# Substitutions in a minibinder against a G5 domain-containing protein

The target was a G5 domain-containing protein from the Patescibacteria group.

Target sequence: MNGILIAPNEEFSLLEALGSVDGEHGYKQELVIKGDRTIPEYGGGLCQIGTTTFRAALRSGLPITQRRNHSYRVVYYEPAGMDATIYNPSPDMRFVNDTGYYILFTTRIEGDDLIFEFYGTKDGREVKIDPDPPAIYNVTSSGEPRYIETDELAPGVKKKVESSHKGADTYFKYTVTYPNGEVKEQDFYSHYVAWPEVWLIGRQPTTTPEVITDDNQNSPPL

Starting binder: MSLKELIEKTADEIRSLLEKIANTDDPEERKRLEAEAREAFDEFFDYVRRLKKEDPGSAPFVEEQIEKIFGPGGNEIFVIIIVARI

Co-folded model of the target and the binder:
Amino acid sequence: MNGILIAPNEEFSLLEALGSVDGEHGYKQELVIKGDRTIPEYGGGLCQIGTTTFRAALRSGLPITQRRNHSYRVVYYEPAGMDATIYNPSPDMRFVNDTGYYILFTTRIEGDDLIFEFYGTKDGREVKIDPDPPAIYNVTSSGEPRYIETDELAPGVKKKVESSHKGADTYFKYTVTYPNGEVKEQDFYSHYVAWPEVWLIGRQPTTTPEVITDDNQNSPPL
Amino acid sequence: MSLKELIEKTADEIRSLLEKIANTDDPEERKRLEAEAREAFDEFFDYVRRLKKEDPGSAPFVEEQIEKIFGPGGNEIFVIIIVARI
């Protein structure tokens, strides 16, 4: 993979930079964070790349021009309010390189890892995120658990297949103080939808308990 | 010349090109310098890929050279994203 140079005052688009990883391919790519992960796939590795890029742009003090949170809070994207999802062609993760220097975006392979890196020159700006972690408010209940009958489990056996997620709103202010003393601010609001716990439950026999002297037989799935 | 020496020379060339780009106001000169910088970056990363094959312990040296390229005031690594799919 070749590097991408981001000129001074250019807008960077993560979807454009990932051009060889378009919508279908990117959705199936799995992201593994070296050394400490547990991430199950939630819509593919692009979402983790989006979140990591957003947080890196924030830490670097770059103006954010496009960002969208995921629809649900997911534990591995904590803290809530600092995630970013991408989906070709929209939403995208975008920022402006206003440092006056080039930024280099590269990818490389080390062993089984594909590594994404941005390199740039510090210009002495300072970053503040307030509150950090983002404020959480308007918390809503996930509601009652849902049960879905299945023939794949013995009658009455239950298996949880989805964890609940409370709904919430989040907020933080992003402040960049430039070397010349100029201050720029952006507000970030996120809305997360509540989602219920979901269980599978083994289907009960049709009516009353029957003596199973059997009759149909086979050991069948269903 | 060794791969390390080639990497060092190319890093120096890239740093010089980036400084020239930062200081020019002529759009045509900027485009020429940008094309040169892109070619030099392609060479640099080709040498780095070859060095990492020959010397798996070369990561600290490579990091030092990248930091030199984005100099004065220090280089910064913004983002490390790890994806294991080969």

All structures and effects of substitutions were inferred from computed predictions, not measured.

## D42Q/I81Y/V83W

Modelled with the target, this variant seemed to bind about as well as the starting design, which remained the parent. In a shifted pose, binder residue 81 traded target Thr52 and Phe116 for Ile115, and residue 83 traded Ile49 for Gln48 and Asp113. Binder Gln42 reached target Asn2. Gains and losses may have cancelled.

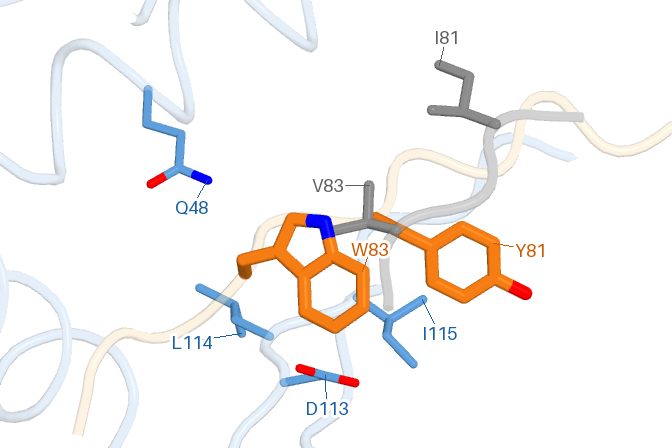
V83W and I81Y near target Gln48, Asp113 and Ile115, with old side chains gray, new ones orange and target residues blue. In every panel, a dashed line is a polar contact in that particular model; only those that persist from model to model count as bonds in the text.

## L18A/R38Q/R85M

Predicted affinity came out behind the parent's. Binder Leu18, in the first helix, had rested against target Tyr102, while both arginines only grazed the target. Alanine may have been too small there, but no reliable pose emerged to check.

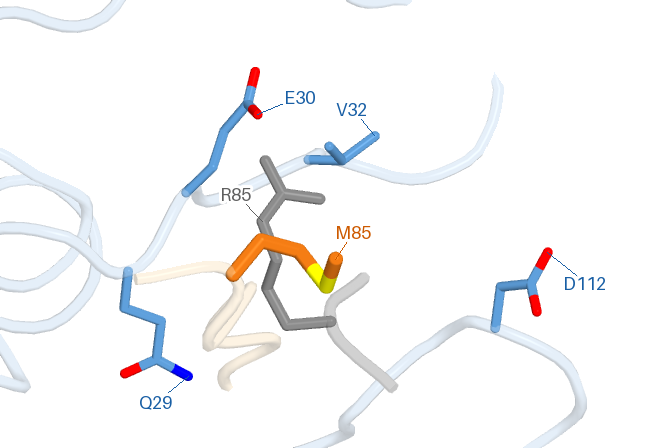
R85M overlaid on the parent's pose, near target Val32 and Asp112.

## I21K/D42H/V83W

We expected weaker binding than the parent's from this variant, which could not be placed confidently. Binder Ile21 had contacted target Tyr102, and binder Val83 target Ile49. Since the binder had earlier tolerated Trp83 and a change at 42, the charge at 21 was a plausible suspect.

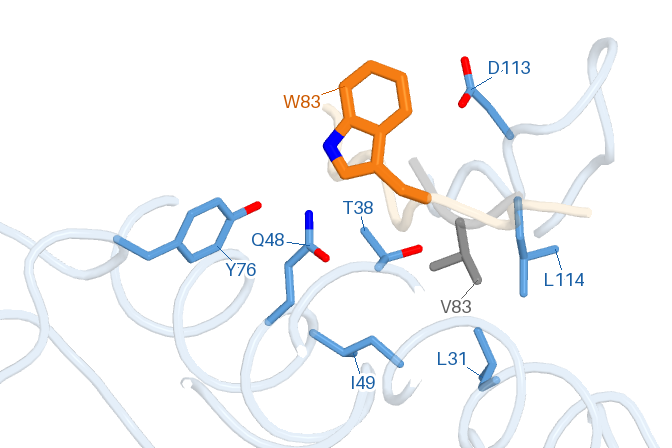
V83W near target Gln48, Ile49 and Asp113.

## F70K/V83T/R85F

Relative to the parent, predicted binding deteriorated, and the pose became uncertain. Binder Phe70, in the third helix, had covered target Leu104, Tyr119 and Gly120. Lysine probably suited that largely nonpolar patch poorly, though the two strand substitutions could have contributed.

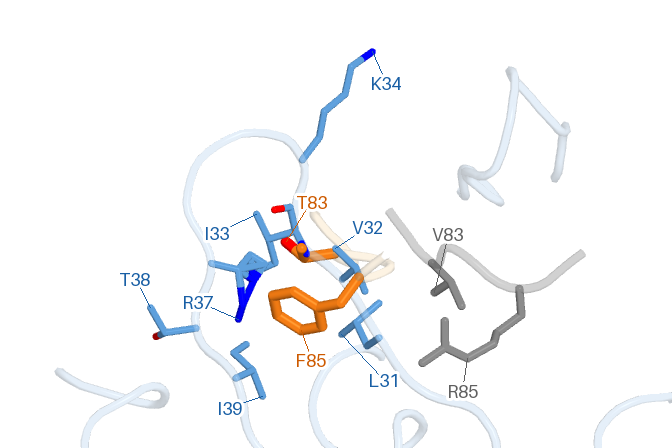
R85F and V83T overlaid on the parent's pose, near target Val32, Lys34 and Arg37.

## F41Q/F78V/I82F

This variant was modelled as a weaker binder, with no dependable pose. Binder Phe41 had lain on target Leu5 and Leu104, and binder Phe78 on target Ser60, Ile103, Phe118 and Tyr119. Removing both rings likely cost packing that a new ring at 82 did not restore.

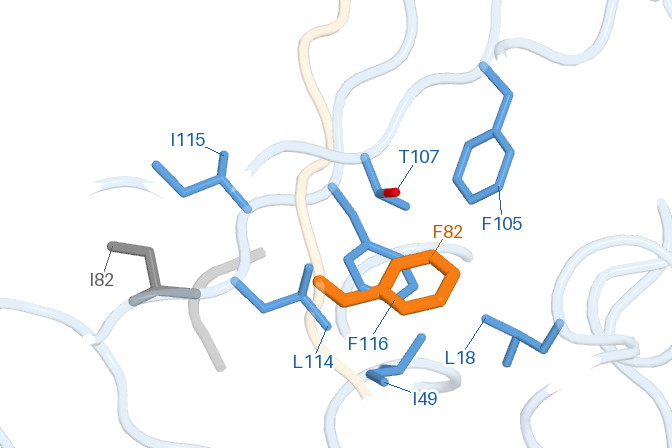
I82F overlaid on the parent's pose, near target Leu114, Ile115 and Phe116.

## R38E/V79H/I86R

Computed affinity came out far ahead, and this variant became the parent. Two marginal binder positions gained hydrogen bonds: helical Glu38 to the backbone of target Leu5, and His79, on the strand, to target Glu117 and Tyr119. At the binder's end, Arg86 added a salt bridge and a backbone hydrogen bond with target Asp112, where isoleucine had only packed. The pose shifted, pairing binder Glu76 with target Lys122. Better polar matching probably helped, but no substitution was isolated.

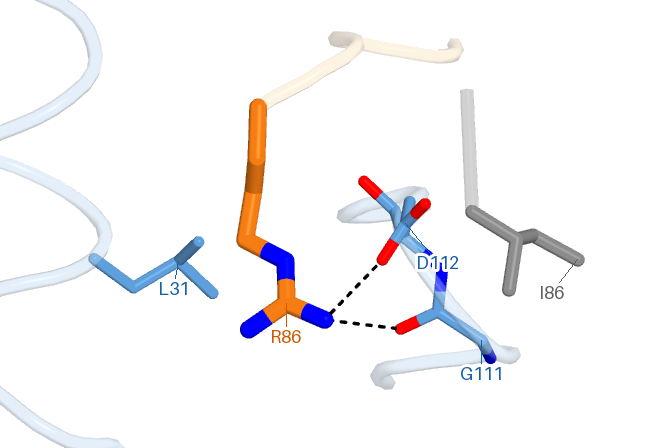
I86R near target Gly111 and Asp112, with the old binder overlaid on the new pose.

## E34D/I80V/I82M

Binding was expected to be much weaker than the parent's. Binder Asp34 still contacted target Tyr102, but the pose moved, and strand residues 80 and 82 lost their packing and their backbone hydrogen bonds to target Phe118 and Phe116. Disrupted strand pairing was the likely cost.

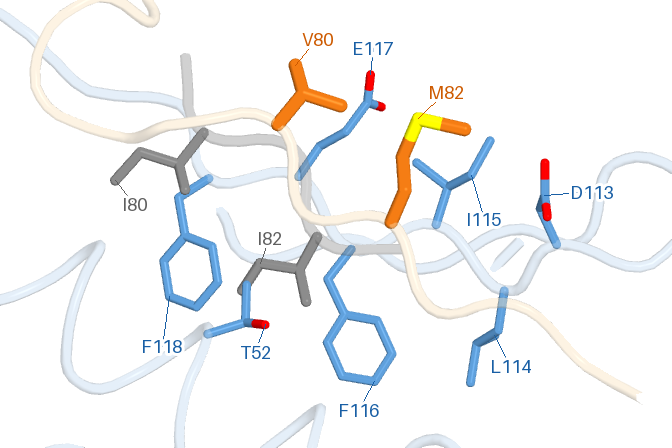
I82M and I80V near target Leu114, Phe116 and Phe118.

## K52N/F70L/P72I

Predicted binding fell sharply, leaving no trustworthy pose. Binder Lys52 had lacked a steady partner, so suspicion fell on losing the Phe70 ring from target Leu104 and Tyr119, or the loop's rigid Pro72 from target Tyr101.

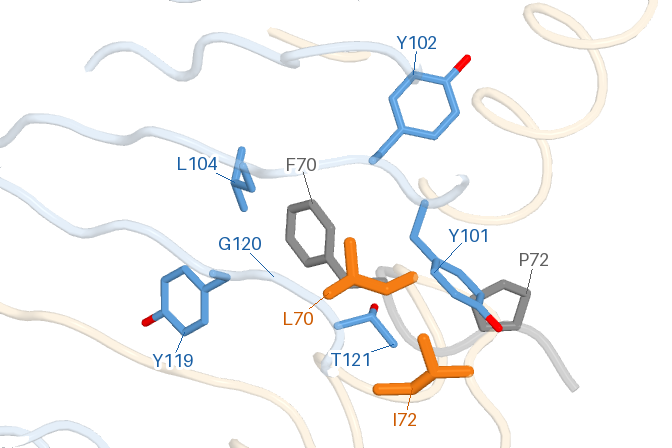
F70L and P72I near target Tyr101, Leu104 and Tyr119.

## E34L/N75G/E76M

The modelled variant seemed a weaker binder than the parent. Binder residues 34 and 75 lost hydrogen bonds to target Tyr102 and Tyr101, and residue 76 lost its salt bridge with target Lys122. Binder Gly75 replaced Phe78 as the backbone partner of target Gly120, suggesting that the strand had slipped.

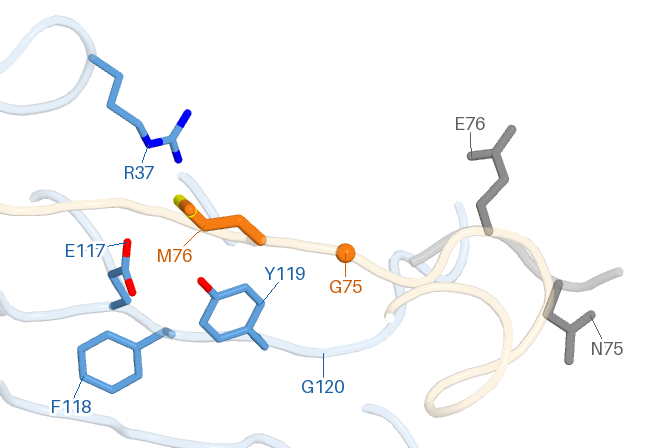
E76M and N75G near target Glu117, Tyr119 and Gly120, with the old binder overlaid on the new pose.

## I66F/I81W/R86A

Set against the parent, predicted affinity came out far behind. Binder Phe66 retained target Tyr119 and binder Trp81 reached target Asp113, but Ala86 had no steady partner in the shifted pose. Losing the salt bridge to target Asp112 may have unmoored the binder's end.

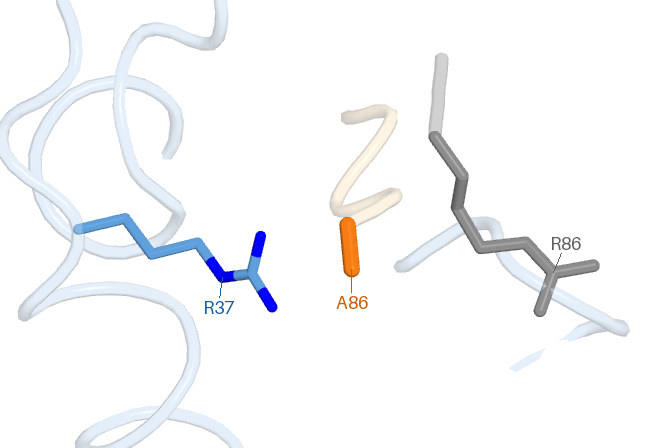
R86A with target Arg37, the old binder overlaid on the new pose.

## L18F/I80V/A84V

We expected stronger binding from this variant, which became the parent. Binder Phe18 reached target Leu5 as well as Tyr102. Binder Val84 met target Tyr27, Gly45 and Phe116, where alanine had touched Ile49. The larger side chains plausibly filled space better. Binder Val80 kept isoleucine's contacts, suggesting that I80V alone had not caused the earlier loss of pairing.

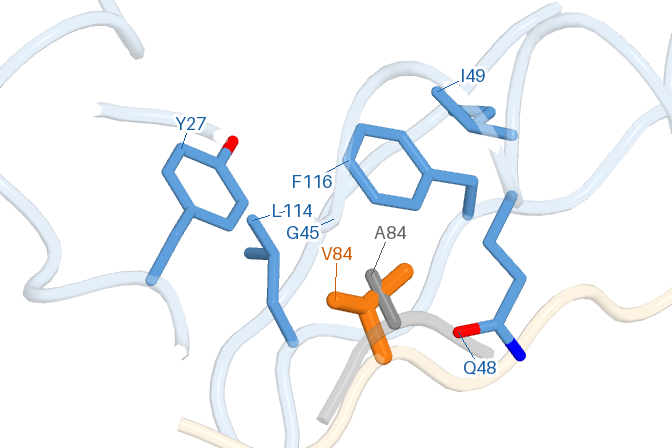
A84V near target Tyr27, Gly45 and Phe116.

## F18L/F45V/V83R

Relative to the parent, computed binding deteriorated greatly. Binder Leu18 lost target Leu5, and residue 45, in the second helix, exchanged target Met1, Leu104 and Tyr119 for Thr106. Binder Arg83 only brushed target Asp113, despite their opposite charges. Reduced aromatic coverage seemed a likely cause.

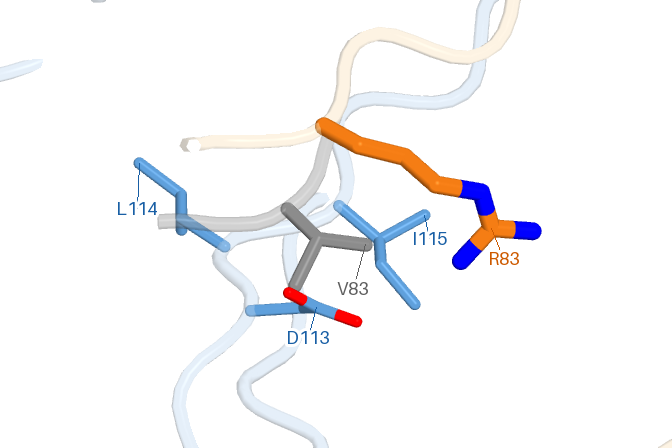
V83R near target Asp113, Leu114 and Ile115.

## F70I/V80A/I82M

This variant was modelled as a much weaker binder. Binder Ile70 kept phenylalanine's partners, but Ala80 and Met82 lost backbone bonds to target Phe118 and Phe116, along with packing against the target helix at Ile49, Thr52 and Ala56. Both positions may prefer beta-branched side chains, which favor strands.

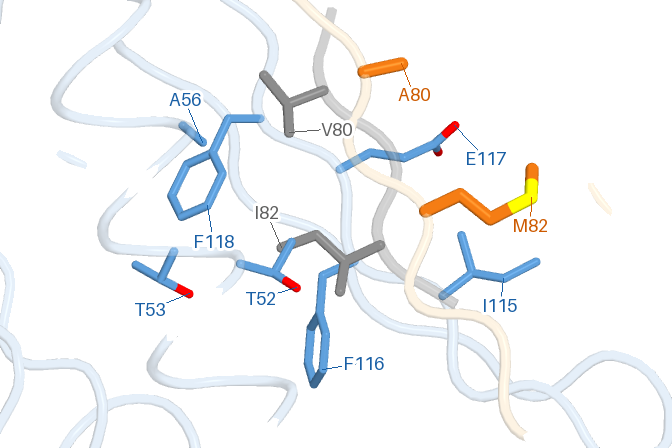
I82M and V80A near target Thr52, Ala56, Phe116 and Phe118.

## F45L/F70H/E76M

Predicted affinity trailed the parent's by a wide margin. The binder gave up two phenylalanines that had covered target Leu104 and Tyr119, plus the charge facing target Lys122. Any of these could have mattered, and the pose was too uncertain to interpret.

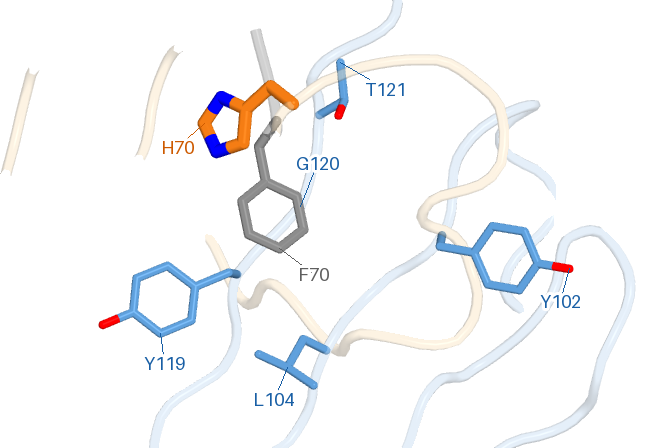
F70H overlaid on the parent's pose, near target Leu104 and Tyr119.

## N75K/I81R/R85K

Binding was expected to be stronger, so this variant became the parent. Binder Lys75 lay against target Tyr101, where asparagine had hydrogen-bonded, and binder Lys85 kept the salt bridge to target Asp113. Binder Arg81 added target Ile115, despite approaching the like-charged target Arg108. The gain may have been partly indirect, since binder Arg86 now also touched target Ile109, Asp113 and Leu114.

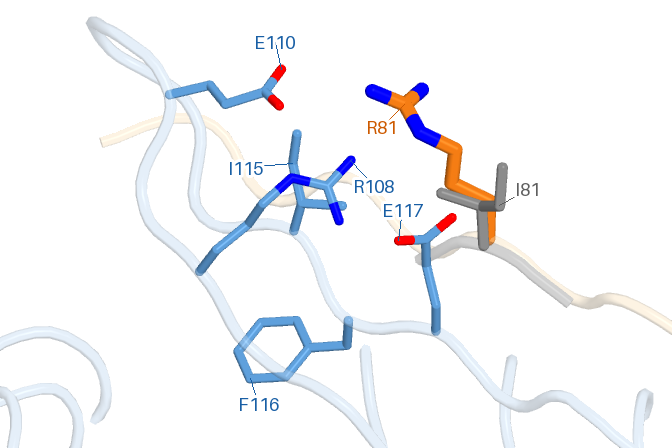
I81R near target Arg108, Ile115 and Glu117.

## F18L/E76M/R86Q

Predicted binding dropped far below the parent's. Binder Leu18 again lost target Leu5, while binder Met76 and Gln86 lost salt bridges to target Lys122 and Glu30. The backbone pairing shifted, suggesting that charges at the strand's ends had helped hold its register.

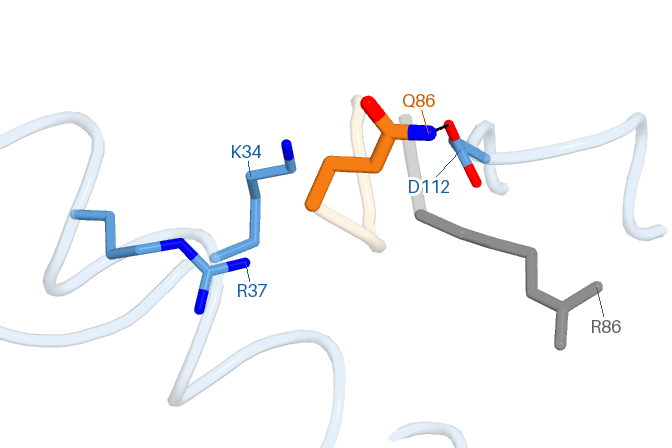
R86Q near target Lys34, Arg37 and Asp112, with the old binder overlaid on the new pose.

## Combined R38E/V79H/I86R, L18F/I80V/A84V and N75K/I81R/R85K

The best design carried these substitutions and was predicted to bind far better than the start, with a confidently modelled interface.

Final binder: MSLKELIEKTADEIRSLFEKIANTDDPEERKRLEAEAEEAFDEFFDYVRRLKKEDPGSAPFVEEQIEKIFGPGGKEIFHVRIVVKR

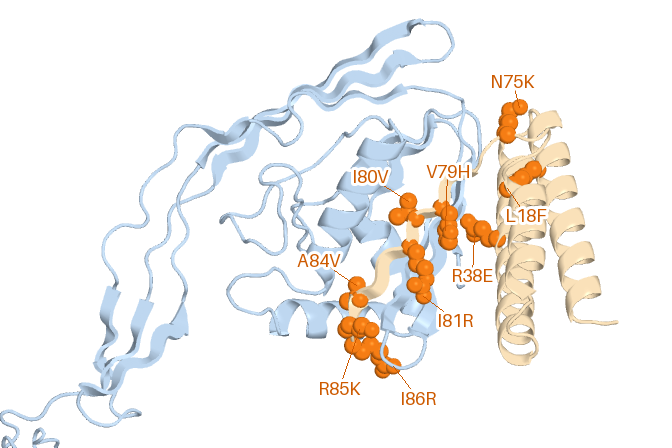
The final complex, with the target pale blue, the binder pale orange and side chains changed from the start as orange spheres.

The predictions favored a binder strand paired with the target backbone from Leu114 to Gly120. Binder Phe78, Val80, Ile82 and Val84 supplied hydrophobic packing, while His79 and Lys85 met the target's acidic Glu117 and Asp113. Charges flanked the strand: binder Glu76 faced target Lys122, and binder Arg86 engaged target Glu30 and Asp112.

On the binder's helices, the predictions favored phenylalanines at 18, 41, 45 and 70 over the patch formed by target Leu5, Tyr102, Leu104 and Tyr119, with hydrogen-bonding glutamates at binder positions 34 and 38.

Because substitutions came in groups, these preferences remained inferences. The predictions argued against replacing binder Phe45 or Phe70, shrinking residue 18, placing methionine at 82, or removing the charge at 76 or 86.